# Exploring nanobody substitutions against LA_2381

The target is the Leptospira UPF0102 protein LA_2381.

Target sequence: MSKLKKRKGDEGESIASNFLISLDHEILKRNYRFLHCEIDIISVKEEVLYFSEVKFWKEFKFFDPRFTFNLAKQTKMRKAAKGFLAENLSFQNHFVSFCLVSVNEKKGCKYYLDLF

Starting nanobody, numbered sequentially along the chain: QVQLVESGGGSVQAGGSLRLSCAASGSVSRIRGMGWFRQAPGKEREGVAALNTRDGSTYYADSVKGRFTVSLDNAKNTVYLQMNSLKPEDTALYYCAALLLLPLTPGNEVYRVYWGQGTQVTVSA

Backbone model:
């Protein structure tokens, strides 16, 4: 059996996307960019838009302070979200959630809503 | 939904002590963790201390180990941060956060993070 190193980012984003779909999210965009700001996954469920970062962890750590995004990352995600809303006027009245999807080695997901 | 109310902030001289409180109300039975974060002007928000409400384990930032203690009063749904041997570099706006578990399928967990409004701690030299 050939040992091909899979790109951790590509596999994890696909796992996270499928996880969100299993929660009845509609995936609107992946790897969205606006003015050098990035969102890994943009999805919608009901009246909420979810702007998610995907991170890979060897082991899940419960409520690890290092999961909080730094201010620079928060600013970039907010700017990208504003760009998305300006380009997609039908979502102007949706609520917004900034999220983290943590993916582990066993393809399990932990999803953290309303991080900031 | 959960509401968090912080209290106990204030001004103190270096070497002094303060005790922060964060009372949770609402859907408190779904809380799986509570913790404290802080943000000083011009710096990134950083985690300070956290507690797993199911097994009682605690987590501390290296900069506060041995000086700060996080604890939980289950009867009052209140987390505390006892801050001893305070230093000027501990000056920051301190936020309480609660991690709520939402229902989901086995093997996957969805959490919602709730934040308090913050309480100021100022430590003068």

All structures and binding outcomes here are computed, not measured.

## 1. A97G, V113I

Together, these CDR3 substitutions leave predicted affinity about unchanged. Ile113 keeps valine's contact with target Leu115 and reaches Arg66, but loses the backbone hydrogen bond to Leu113, so the effects may cancel. Binder position 97 only grazes the target either way. The starting design remains the baseline.

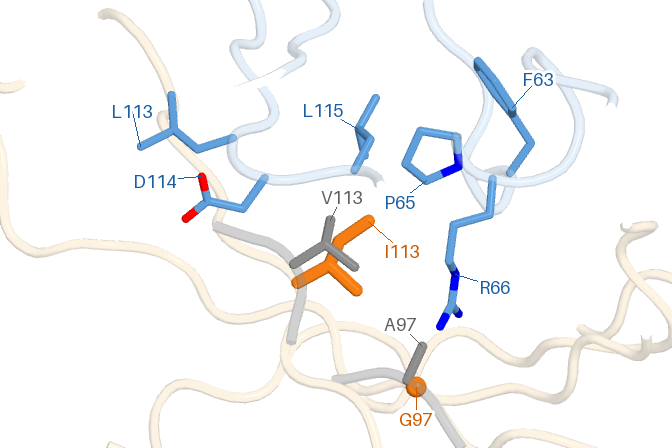
V113I and A97G near target Phe63, Arg66, Leu113 and Leu115, with old side chains gray, new ones orange and target residues blue. In every panel, a dashed line is a polar contact in that particular model; the text goes by what most predictions agree on, which may be fewer bonds.

## 2. V113Q

With V113Q in CDR3, predicted affinity increases. Glutamine retains the backbone bond to target Leu113, meets Arg66, and replaces valine's packing against Leu115 with a hydrogen bond to that residue's backbone. Its amide plausibly suits this polar main chain, although the pose also shifts. This candidate becomes the baseline.

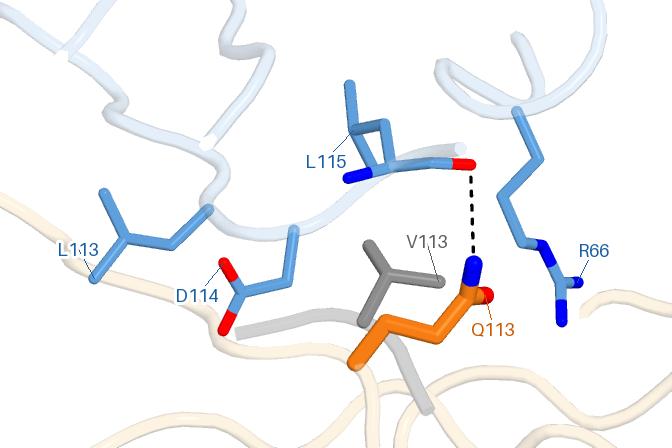
V113Q beside target Arg66, Leu113 and Leu115.

## 3. Y59F

Y59F in CDR2 scores level with the baseline and is not kept. Both rings lie against target Phe63, Asp64 and Phe67, suggesting that the hydroxyl adds little.

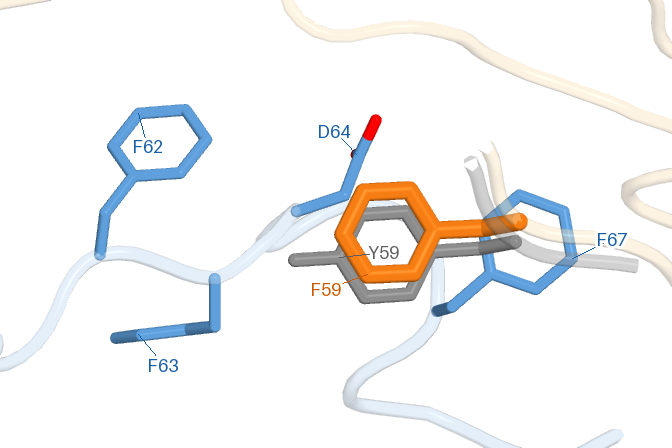
Y59F with target Phe63, Asp64 and Phe67.

## 4. N108F, V110L, Y111M

This CDR3 candidate is expected to be a weaker binder and is dropped. Phe108 loses asparagine's hydrogen bond to the target Cys109 backbone, and Met111 loses tyrosine's contact with target Lys110. Leu110 keeps valine's partners. Either lost contact could contribute.

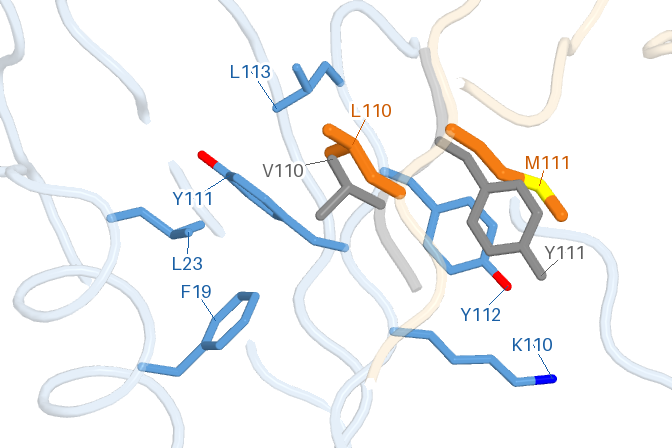
Y111M and V110L along target Lys110, Tyr111, Tyr112 and Leu113.

## 5. M34D

Computed binding holds steady with M34D in CDR1, so the baseline stands. Both residues bond to target Arg66 through their own backbone, which may explain why the side chain matters little.

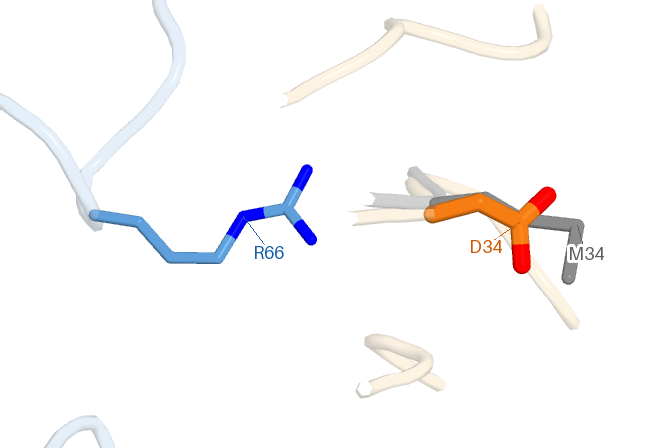
M34D next to target Arg66.

## 6. G35K, Y59F, L104Y

These substitutions, one in each CDR, bring a large predicted gain, and all enter the baseline. Where Gly35 only brushes target Arg66, Lys35 rests against Phe63 and hydrogen-bonds to Thr68. The pose shifts, and Phe59 trades target Asp64 and Phe67 for Phe69. Neither residue at binder position 104 makes a lasting contact.

Lysine's hydrocarbon stem and polar tip suit a ring beside a hydroxyl group. It is a plausible contributor, since Y59F alone is neutral, but its effect is not isolated.

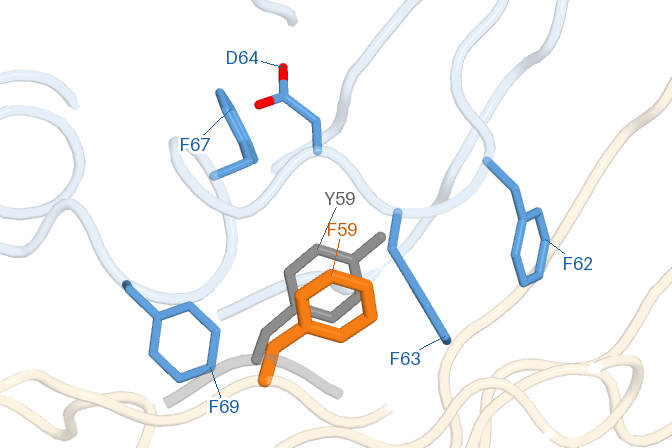
Y59F among target Phe63, Phe67 and Phe69.

## 7. F59Q

Predicted affinity decreases sharply with F59Q in CDR2, and Phe59 stays. Glutamine leaves target Phe63 and Phe69 for Phe67, and the shifted pose breaks the bond from binder Lys35 to target Thr68. This hydrophobic patch appears to need a ring opposite it.

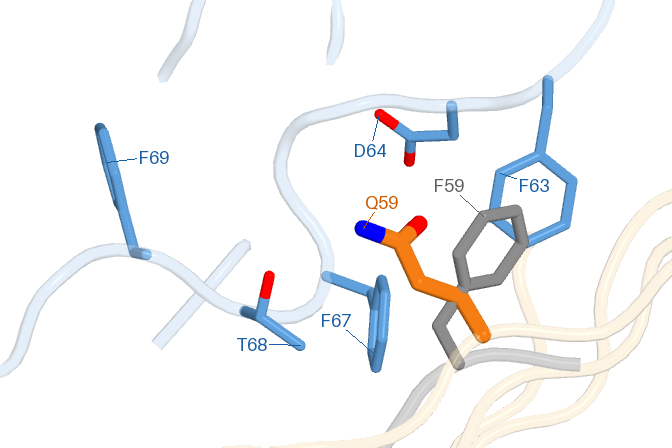
F59Q with target Phe63, Phe67, Thr68 and Phe69.

## 8. G33A, P103G

Computed binding goes up with G33A in CDR1 and P103G in CDR3, and both carry forward. Gly33 hardly reaches target Phe62, whereas alanine's methyl sits against Phe63, possibly filling a small gap. Position 103 has no stable contact before or after, but binder Gly107 gains a backbone bond to target Cys109, perhaps through greater loop flexibility. Either substitution could be responsible.

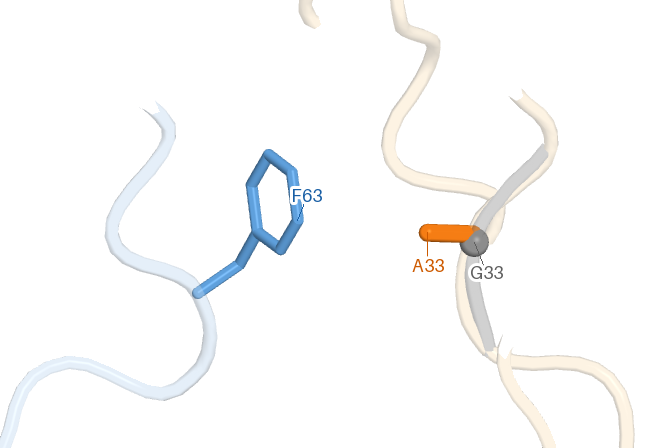
G33A beside target Phe63.

## 9. A50G, F59Y, N108E

This candidate, altered in CDR2 and CDR3, scores below the baseline and is set aside. Gly50 gives up alanine's packing against target Phe63 and Phe69, Tyr59 loses Phe63, and Glu108 loses the bond to target Cys109. Thinner coverage of the aromatic patch is a reasonable explanation.

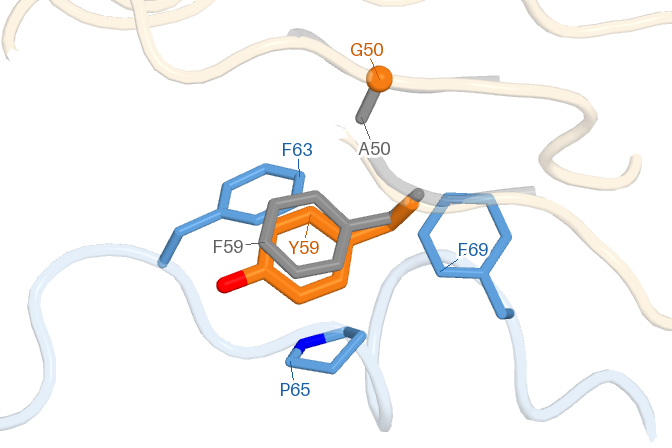
F59Y and A50G near target Phe63, Pro65 and Phe69.

## 10. R54K, N108P, Q113P

A CDR2 lysine and two CDR3 prolines produce a large predicted loss, leaving the baseline in place. The complex cannot be modelled reliably, so new contacts are unknown. In the baseline, Arg54 touches target Phe62, while Asn108 and Gln113 bond to target backbone. Proline lacks a backbone NH and restricts the chain, which could disrupt that pairing.

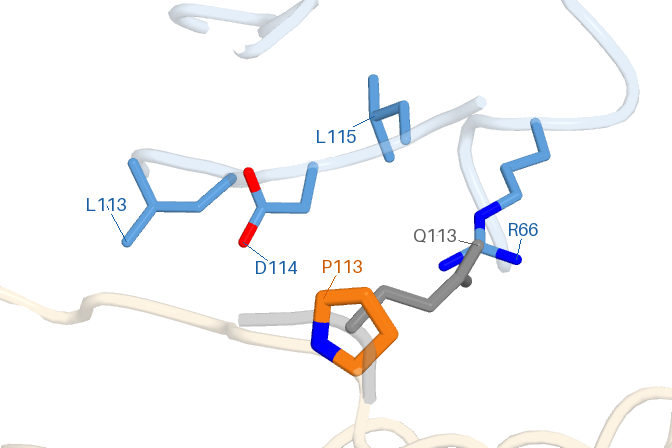
Q113P with target Arg66, Leu113 and Leu115.

## 11. R32V, R54I, N108I

One hydrophobic substitution in each CDR makes no appreciable difference to predicted affinity, and none is kept. Val32 and Ile54 touch target Phe62 as the arginines do, suggesting that charge is unnecessary there. Ile108 keeps target Phe19 but loses the Cys109 hydrogen bond, which therefore looks dispensable.

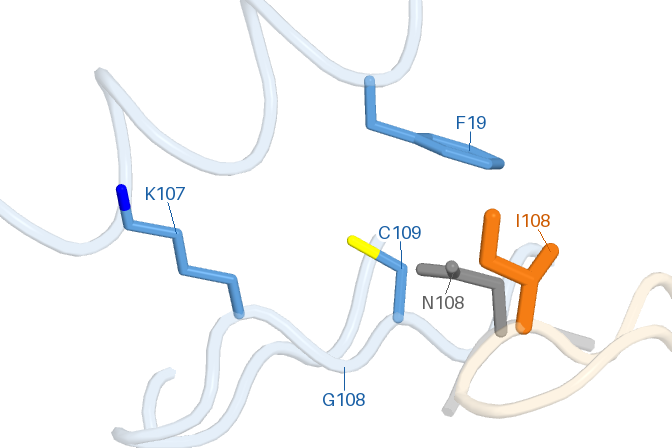
N108I near target Phe19 and Cys109.

## 12. K35G, F59Y, Q113V

Restoring these starting residues across the CDRs sends computed binding far down, so the baseline holds. Gly35 loses the bond to target Thr68, Tyr59 leaves the aromatic patch as the pose shifts, and Val113 loses target Leu115. The result fits useful roles for Lys35 and Gln113 without separating them.

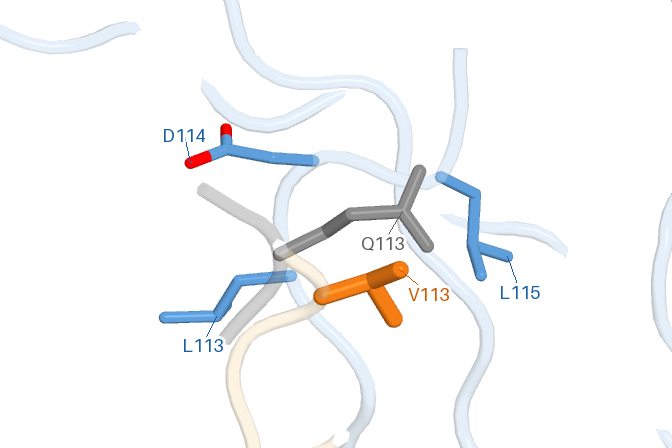
Q113V alongside target Leu113, Asp114 and Leu115.

## 13. R32Q, E109P, Q113T

Changed in CDR1 and CDR3, this candidate is expected to be a much weaker binder and is discarded. Gln32 still touches target Phe62. Pro109, however, loses glutamate's salt bridge to target Lys110 and its backbone bond to Cys109, while the shorter Thr113 bonds to the target backbone at Asp114 instead of Leu115. Disturbed CDR3 pairing is the likely cause.

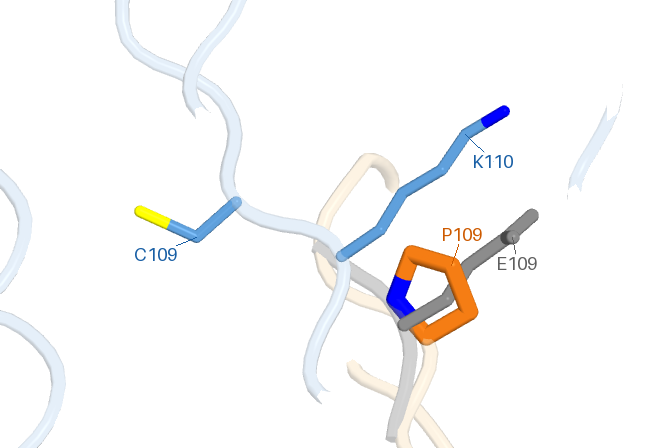
E109P beside target Cys109 and Lys110.

## 14. L99I, G107E, Y111R

These CDR3 substitutions score far below the baseline and are not adopted. No dependable binding arrangement emerges, so new contacts cannot explain the result. In the baseline, Gly107 pairs with target Cys109, while binder Leu99 and Tyr111 between them cover target Phe62, Phe63 and Tyr112. Altered branching or added charge might fit these rings poorly.

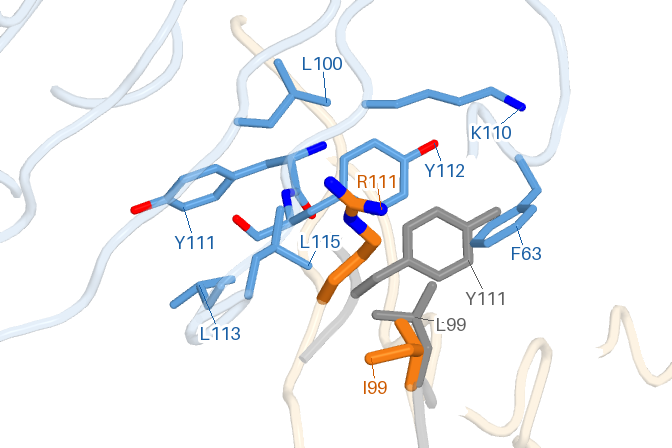
Y111R and L99I overlaid on the baseline pose, near target Phe63, Lys110 and Tyr112.

## 15. N52L, G107T, Y111D

Predicted affinity decreases steeply with this CDR2 and CDR3 combination, and the baseline stays. Thr107 and Asp111 preserve their backbone bonds, but aspartate loses tyrosine's contacts with target Phe62 and Lys110. As the pose shifts, binder position 52 moves from target Phe62 to Pro65, and Lys35 loses its hydrogen bond. Backbone pairing alone seems insufficient.

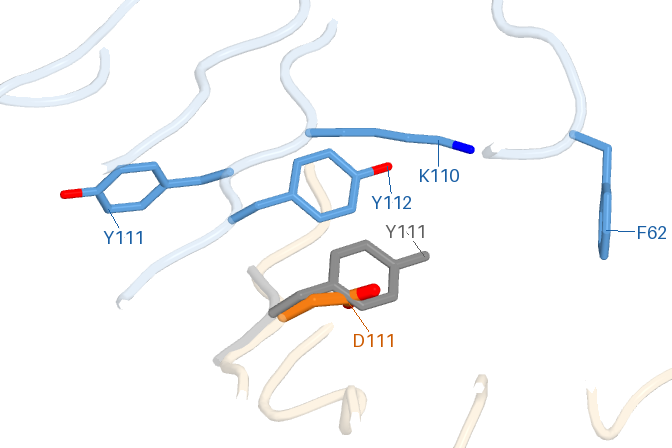
Y111D with target Phe62, Lys110 and Tyr112.

## 16. F59Y, N108F

F59Y in CDR2 with N108F in CDR3 gives neither a predicted gain nor a loss, and is not retained. Tyr59 keeps target Phe63, Pro65 and Phe69, while Phe108 exchanges the hydrogen bond to target Cys109 for packing. This tolerance points toward the other substitutions in candidates 4 and 9 as the sources of their losses.

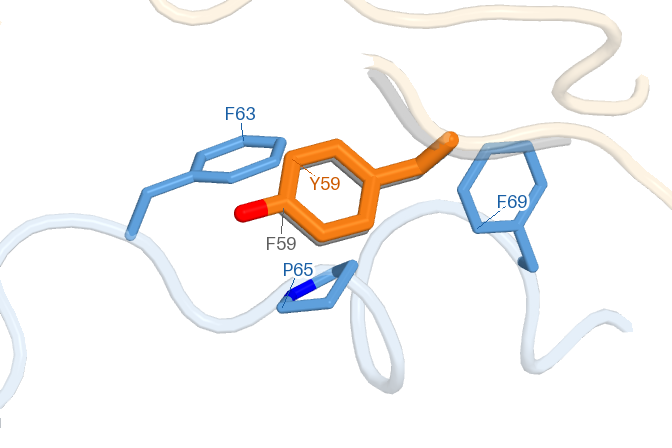
F59Y against target Phe63, Pro65 and Phe69.

## What this target wants from a binder

Candidate 8 is the best design, carrying G33A, G35K, Y59F, P103G, L104Y and V113Q. It is expected to be a much stronger binder than the starting nanobody.

Final sequence: QVQLVESGGGSVQAGGSLRLSCAASGSVSRIRAMKWFRQAPGKEREGVAALNTRDGSTFYADSVKGRFTVSLDNAKNTVYLQMNSLKPEDTALYYCAALLLLGYTPGNEVYRQYWGQGTQVTVSA

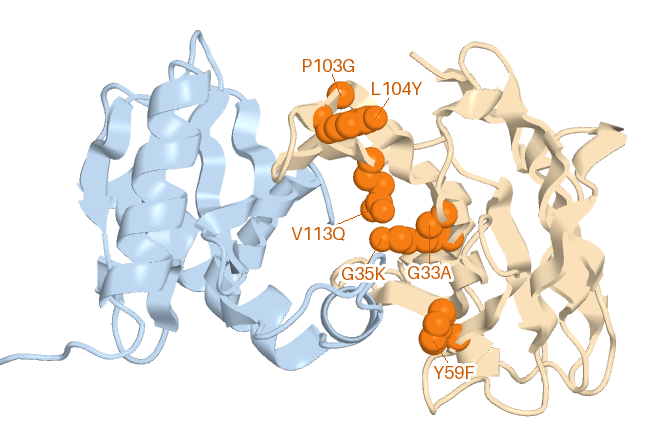
The final complex, with the target pale blue, the binder pale orange and side chains that differ from the start as orange spheres.

The predictions favor a CDR3 whose backbone pairs with the target strand from Cys109 to Leu113. Glutamine is the best residue tried at binder position 113, where it also bonds to the target Leu115 backbone. Binder Glu109, which offers a salt bridge, and Tyr111, which offers broad aromatic packing, look worth preserving, though their replacements are tested only in combinations.

They also favor close coverage of target Phe62, Phe63 and Phe69. On the binder, that means phenylalanine or tyrosine at 59 and, less certainly, alanines at 33 and 50, leucine at 99, and a lysine at 35 that reaches target Thr68. Binder positions 32, 54 and 108 tolerate hydrophobic replacements.

The predictions disfavor prolines in the pairing segment, glutamine at 59, and combinations that remove the ring at 111 or the side chains at 35 or 50.